The target is a class I cytochrome c from an Acidobacteriota bacterium, possibly a single domain of the protein.

Target sequence: MGFRVAAAALALAWSAAFRASGPHQALVSASRSVWEGVYTEEQSKRGAGIYARACARCHGDALEGGGEDAPALVGPAFLANWNGVNLGDMLERMKKTMPDGAPNTLKRAEYVDVLAYMLNANRFPAGKVEMEPEPERLKQIVFDAMK

Starting 75-residue minibinder: SEEEERELEEQFETLVLVAEKNIKKNAARGSPNVDEFAEELRELQEEFERAKGNPEARKEVIRQLYRLIQRAKAA

This is the structural model for those sequences.
Amino acid sequence: MGFRVAAAALALAWSAAFRASGPHQALVSASRSVWEGVYTEEQSKRGAGIYARACARCHGDALEGGGEDAPALVGPAFLANWNGVNLGDMLERMKKTMPDGAPNTLKRAEYVDVLAYMLNANRFPAGKVEMEPEPERLKQIVFDAMK
Amino acid sequence: SEEEERELEEQFETLVLVAEKNIKKNAARGSPNVDEFAEELRELQEEFERAKGNPEARKEVIRQLYRLIQRAKAA
């Protein structure tokens, strides 16, 4: 139903005068980056506690990874894996796959707190407003590996 | 500094492995751009070596390597 205009919009997108003005575009609507202080220190601290009880057994106390099936959650390979992905899609992937063996068993807000902890551990800056759990809000934030 | 240089080298080495993995996956899928990605990776490795001692130039090469990885992953 909403797909009939995408092809026409793409055909005209090269011209500045034909920017997509449709009511909804799900593509790159991110207006923020993980470098803009998108979580709070308090949120990250809550996430650390949740991480310790639900994630660290497999991914390590220092997010260093735990062997072949539990990748590091810090460092260049982690950053490369998520580069260009919005946080909404990232959160949905976390919910569908983690914790291993018991996916989607944390509250959505708890997954968001863990994500804030992971951003903090990778040295993305904290800010003054908490990362909101709503999908539309999270999709506005892009994961950029480098500023 | 010597510490900064070591960190950039470790980042770059890790990212080359990631790029090679993504290019290998593209080859398995029959992507037409595999040779192009592999050549870009070789050029970035040469550029990184040439930029030894210039941390800002090396950071730019690393930035380009993140973009290559993203493009190879999407292809």

The target's site combines helical residues (Pro76, Ala77, Leu79, Ala80, Asn81) with loop residues (Asn83, Gly84, Val85, Ala145, Met146, Lys147). The binder faces it with helix 1, including positions 11 to 22, and helix 3, including positions 59 to 73. Below, numbers above 75 belong to the target, and the rest to the binder unless marked otherwise.

All structures and binding changes are computed, not measured. Each trial makes replacements in the template, the best design so far.

## Trial 1

What do p.Arg63Asp and p.Gln70Glu do in helix 3?

Prediction: The variant scores far below the template. Asp63 still lies against Met146, but position 70 loses its hydrogen bond to Asn83. The binder shifts, and Lys73 trades its bond to the Asn81 side chain for one to the Ala80 backbone.

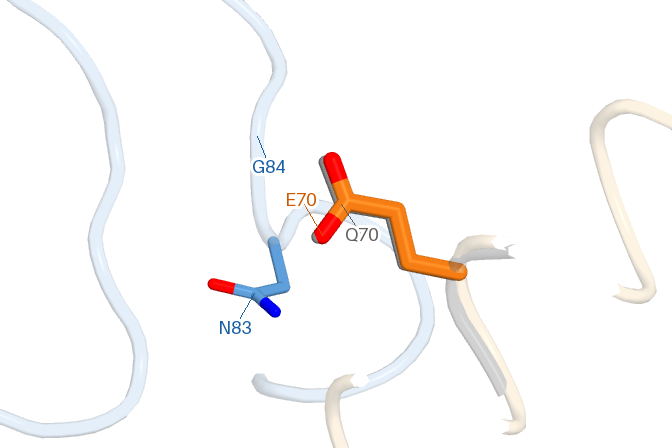
Binder p.Gln70Glu beside Asn83 and Gly84, with the old side chain gray, the new one orange and target residues blue. In every panel, a dashed line is a polar contact in that particular model; some don't hold up in repeat predictions, and the text doesn't count them.

## Trial 2

How does the binder fare with p.Tyr66Phe and p.Gln70His?

Prediction: It scores far below the template. Phe66 keeps tyrosine's contacts with Leu79, Ala80, Ala145 and Met146, while His70 bonds to the Asn83 backbone. The binder moves and Lys73 loses its Asn81 side-chain bond, but these changes don't single out either replacement.

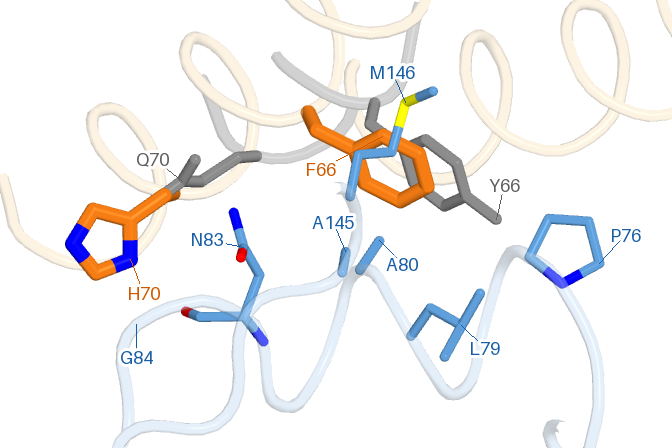
Binder p.Tyr66Phe and p.Gln70His near Leu79, Asn83 and Met146.

## Trial 3

What follows from p.Val18Ala and p.Tyr66Arg?

Prediction: The score falls far below the template's, and no reliable arrangement emerges. Alanine offers Ala77 less surface than Val18 does, and charged arginine probably suits the nonpolar patch under Tyr66 poorly.

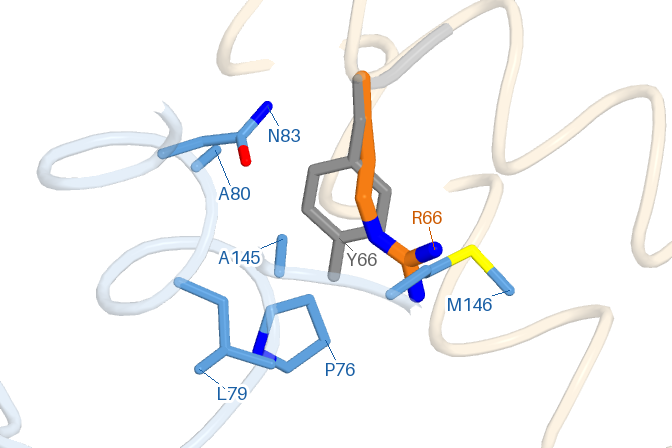
Binder p.Tyr66Arg near Leu79, Ala80 and Met146.

## Trial 4

What about p.Arg63Ser with p.Tyr66Val?

Prediction: This pair scores far below the template, with the binder's placement uncertain. Both original residues rest on Met146, and the shorter side chains plausibly leave it uncovered.

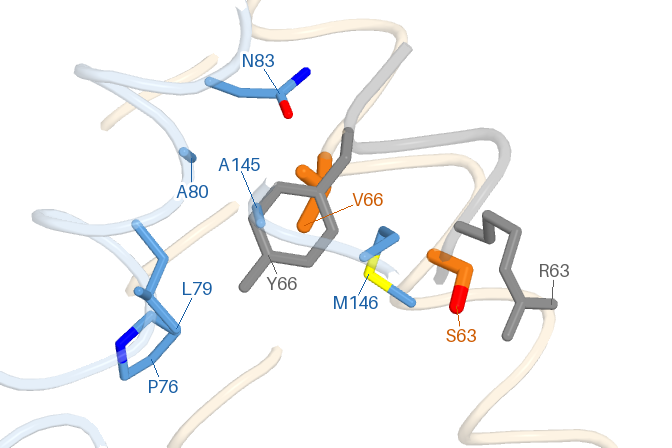
Binder p.Arg63Ser and p.Tyr66Val near Ala145 and Met146.

## Trial 5

How do p.Gln70Tyr and p.Lys73Arg affect the end of helix 3?

Prediction: Together they score far below the template. Tyr70 leans on Asn83 and Gly84 without glutamine's hydrogen bond, while Arg73 bonds to the backbone of Ala80 and Asn81. The binder shifts, perhaps to accommodate the ring.

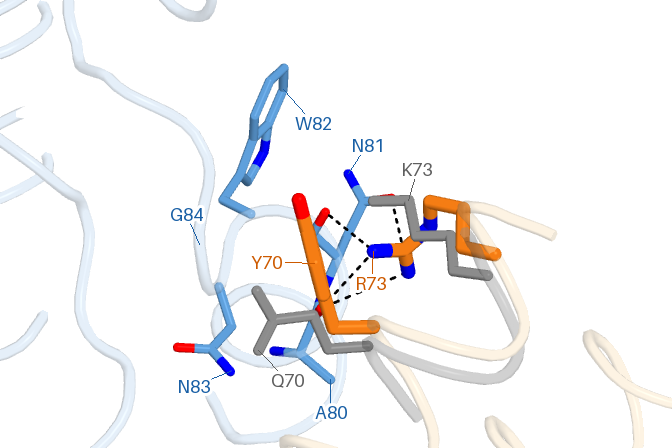
Binder p.Gln70Tyr and p.Lys73Arg along Ala80 to Gly84.

## Trial 6

Where do p.Lys59Ile and p.Ile69Gln leave the design?

Prediction: It scores below the template. Position 59 only grazes Met146 either way. Gln69 still meets Ala80, though a polar amide may suit that methyl group less than isoleucine does. The binder slides, costing Lys73 its Asn81 side-chain bond.

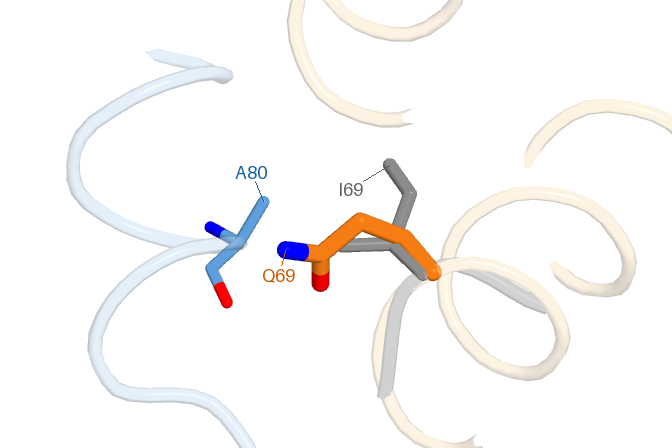
Binder p.Ile69Gln beside Ala80.

## Trial 7

What comes of p.Leu15Phe, p.Ile62Tyr, p.Ile69Lys and p.Lys73Val?

Prediction: The set scores far below the template and cannot be placed reliably. Rings may crowd Pro76 and Met146, where Leu15 and Ile62 sit. Lysine brings charge toward Ala80, and valine cannot make Lys73's bonds to Asn81.

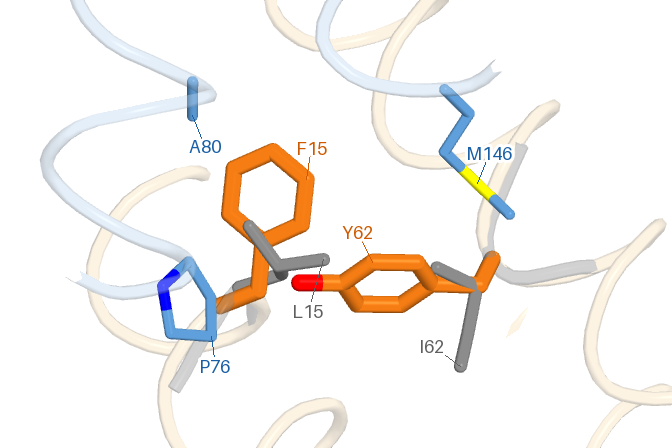
Binder p.Leu15Phe and p.Ile62Tyr near Pro76 and Met146.

## Trial 8

How do p.Val18Ile, p.Lys59Tyr, p.Tyr66Asp and p.Lys73Arg perform together?

Prediction: They score far below the template, leaving no trustworthy contacts. Aspartate is a likely cause, since it puts a short, charged group where Tyr66 covers nonpolar residues, but its effect isn't isolated.

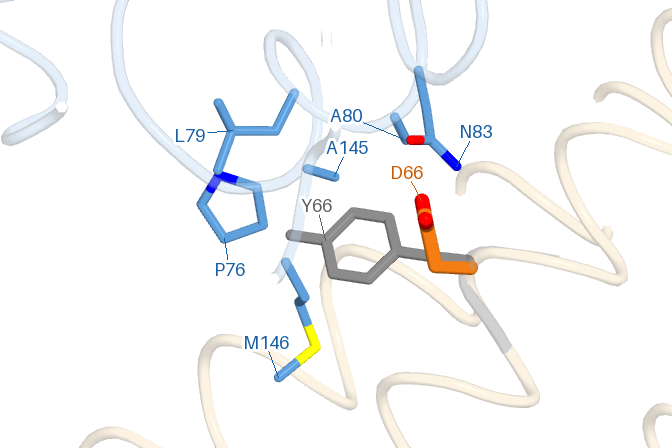
Binder p.Tyr66Asp near Leu79, Ala80 and Met146.

## Trial 9

What happens with p.Leu15Val, p.Arg63Glu, p.Ile69Glu and p.Gln70Phe?

Prediction: The result scores far below the template. The binder repositions: Val15 moves to Ala80, Val18 leaves Ala77, and Ile62 leaves Met146, which Glu63 still touches. Glu69 bonds to Asn83, and Phe70 reaches Val142 and Asp144. These new contacts apparently cannot compensate for the original fit.

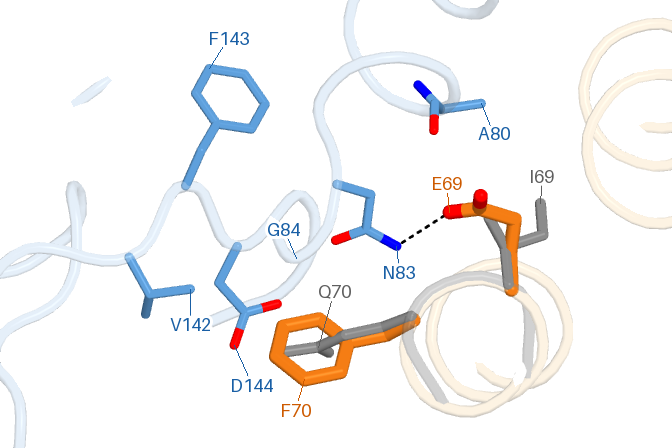
Binder p.Ile69Glu and p.Gln70Phe near Asn83, Val142 and Asp144.

## Trial 10

What is the effect of p.Leu15Pro and p.Lys73Leu?

Prediction: The design scores far below the template, without a dependable binding position. Proline lacks a backbone NH and probably distorts helix 1 where it meets Pro76. Leucine also cannot supply Lys73's hydrogen bonds.

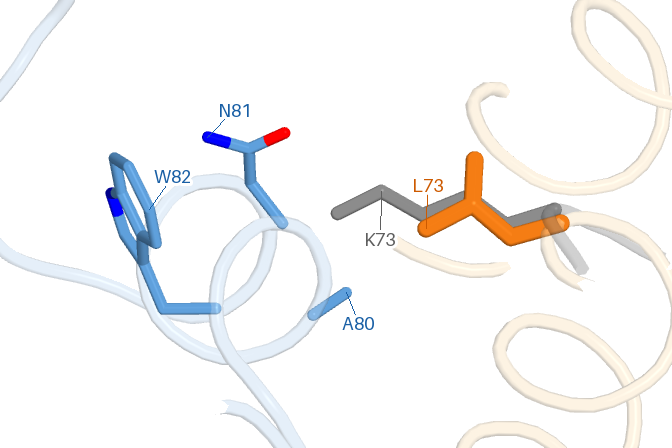
Binder p.Lys73Leu near Ala80 and Asn81.

## Trial 11

How do p.Ser31Asn, in a loop, and p.Gln70Ala compare?

Prediction: They score about level with the template. Position 31 has no lasting target contact either way. Ala70 gives up the Asn83 hydrogen bond and the binder shifts, which suggests that this bond is dispensable.

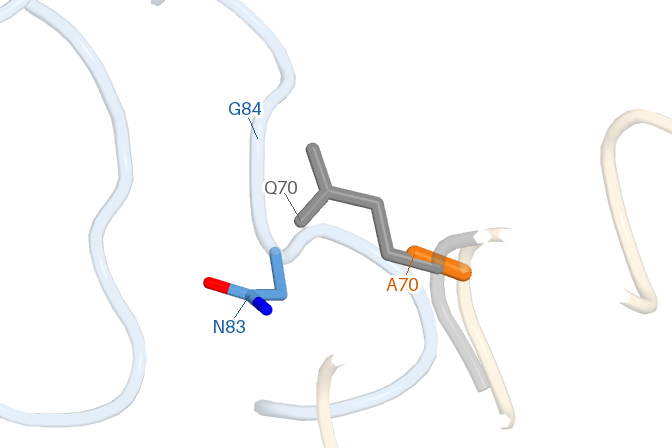
Binder p.Gln70Ala beside Asn83 and Gly84.

## Trial 12

What do p.Gln11Glu and p.Lys73Leu bring?

Prediction: The variant scores above the template and takes its place. Glu11 stays against Pro76, while Leu73 rests on Asn81 instead of bonding to it, and the binder shifts. The contacts don't clearly explain the gain, but Leu73's acceptability here points to proline as the problem in trial 10.

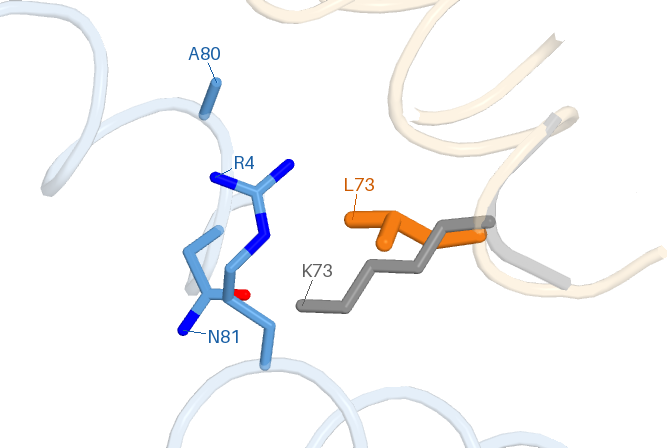
Binder p.Lys73Leu near Ala80 and Asn81.

## Trial 13

How does the design respond to p.Asn22Tyr and p.Gln70Phe?

Prediction: It scores far below the template. Tyr22 adds a hydrogen bond to Asn81 where asparagine has no steady contact, and Phe70 presses on Asn83 and Gly84, which this template's Gln70 only brushes. Despite the added contact, a ring may fit that loop poorly.

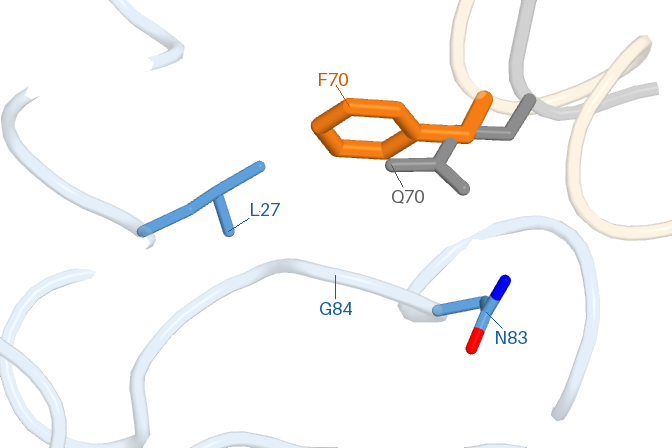
Binder p.Gln70Phe beside Asn83 and Gly84.

## Trial 14

What results from p.Lys59Arg, p.Arg67Asp, p.Ala72Met and p.Leu73Arg?

Prediction: The combination scores above the template, and all four replacements carry forward. Arg73 keeps leucine's contact with Asn81 and adds bonds to the Ala80 and Asn83 backbone, whose carbonyls suit a guanidinium group. Thr14 also gains Ala77. Positions 59 and 67 merely skim Met146 and Asn83, and 72 makes no steady contact. Arg73 is a plausible contributor, though not tested alone.

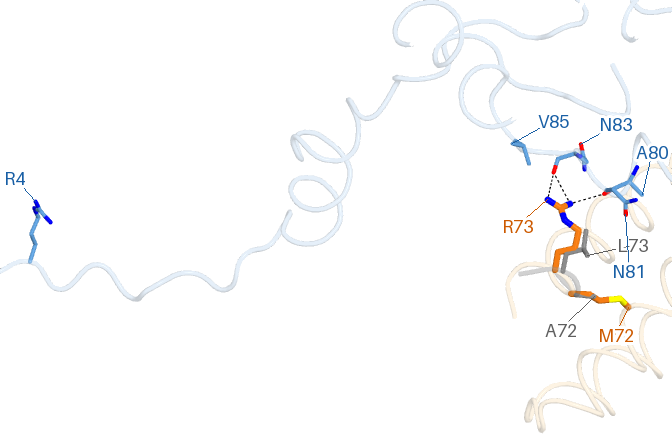
Binder p.Ala72Met and p.Leu73Arg near Ala80, Asn81 and Asn83.

## Trial 15

Where do p.Leu15Gln, p.Arg63Gln, p.Tyr66Ile and p.Asp67Glu lead?

Prediction: The score drops far below the template's, and the complex is uncertain. Gln15 brings polarity to Pro76, and Ile66 lacks tyrosine's broad face. Gln63 also displaces an arginine that in this template both covers Met146 and bonds to the Lys147 backbone.

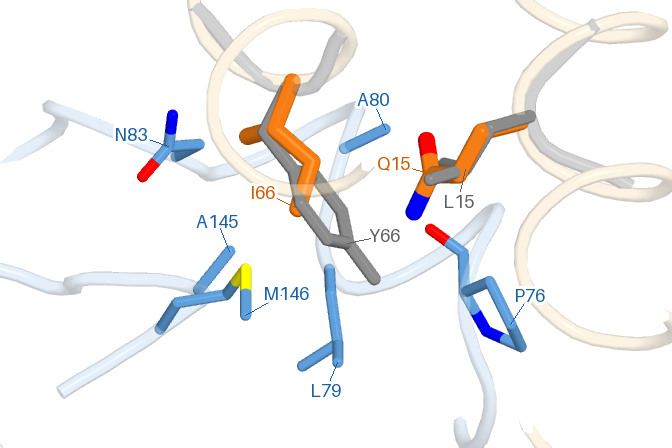
Binder p.Leu15Gln and p.Tyr66Ile near Pro76, Leu79 and Met146.

## Trial 16

How about p.Glu11Leu, p.Ile62Tyr, p.Arg63Phe and p.Tyr66Trp?

Prediction: These score far below the template, with no convincing placement. Leu11 changes a neighbor of Pro76, and the bulky rings may overcrowd Met146. Extra hydrophobic surface apparently cannot substitute for matching shape.

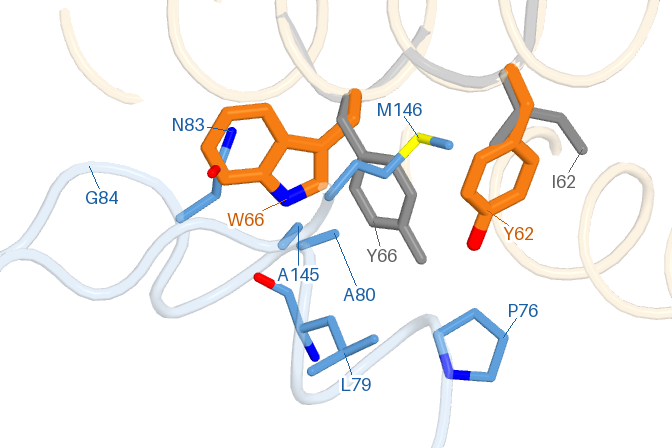
Binder p.Ile62Tyr and p.Tyr66Trp near Leu79 and Met146.

## Trial 17

What do p.Ile69Val and p.Gln70Glu change?

Prediction: The score roughly matches the template's, so neither is kept. The shorter Val69 only just reaches Ala80, and Glu70 retains the Asn83 hydrogen bond. Glutamate's acceptability here hints that Asp63 matters more in trial 1, although the templates differ.

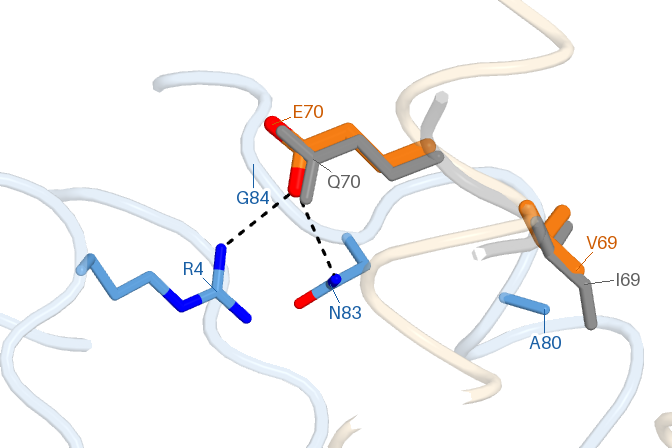
Binder p.Ile69Val and p.Gln70Glu near Ala80 and Asn83.

## Trial 18

How do p.Glu11Trp, p.Ile62Lys, p.Asp67Phe and p.Arg73Leu fare?

Prediction: They score far below the template, and the binder finds no clear seat. Trp11 adds bulk by Pro76, Lys62 puts charge beside Met146, and Leu73 forfeits arginine's backbone bonds. Any of these, or Phe67 near Asn83, could contribute.

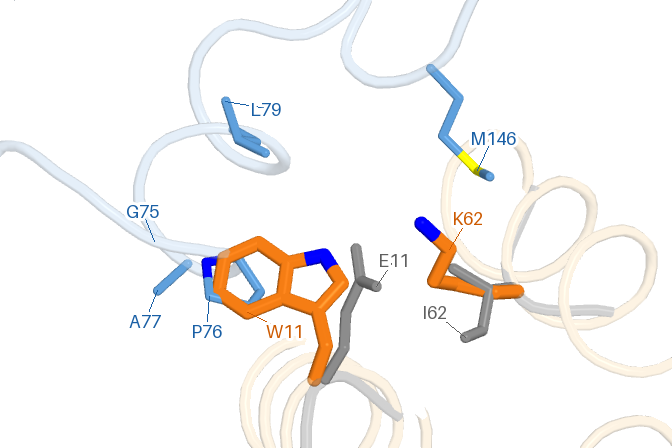
Binder p.Glu11Trp and p.Ile62Lys near Pro76 and Met146.

## Trial 19

What follows from p.Glu11Asp, p.Thr14Asn, p.Arg63Ser and p.Ile69Met?

Prediction: The variant scores far below the template. Asp11 loses Pro76, Asn14 keeps Pro76 but loses Ala77, and Ser63 hardly reaches Met146 and drops the Lys147 bond. Met69 still meets Ala80. Thinner coverage at both helices probably accounts for the fall.

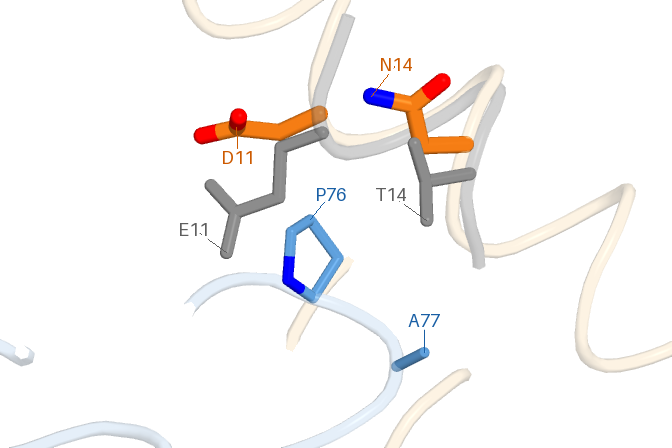
Binder p.Glu11Asp and p.Thr14Asn beside Pro76 and Ala77.

## What the predictions favor

The best design comes from trial 14 and scores far above the start, with a confidently predicted interface. It carries p.Gln11Glu, p.Lys59Arg, p.Arg67Asp, p.Ala72Met and p.Lys73Arg.

Final sequence: SEEEERELEEEFETLVLVAEKNIKKNAARGSPNVDEFAEELRELQEEFERAKGNPEARREVIRQLYDLIQRMRAA

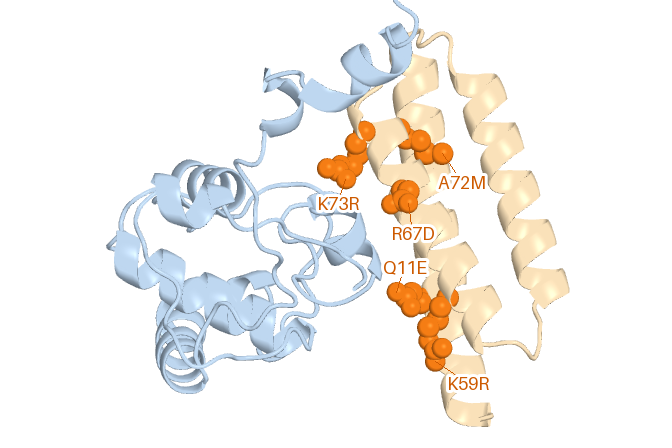
The final complex, with the target pale blue, the binder pale orange and side chains that differ from the start as orange spheres.

Because replacements come in groups, preferences at single positions are inferences. On helix 1, the predictions favor Glu11, Thr14, Leu15 and Val18, moderately sized side chains covering the target's Pro76 and Ala77. On helix 3, they favor Tyr66 across Leu79, Ala80, Ala145 and Met146; every variant replacing it scores far lower. Around it belong aliphatic Ile62 on Met146, isoleucine or valine at 69 by Ala80, and a long Arg63 reaching Met146 and the Lys147 backbone.

At the polar edge, the best design uses Arg73 to bond to the target's backbone, though leucine is also tolerated there. Position 70 accepts glutamine, glutamate or alanine. The predictions argue against rings at 70, proline in helix 1, short side chains at 63, and charge or extra bulk in the nonpolar core.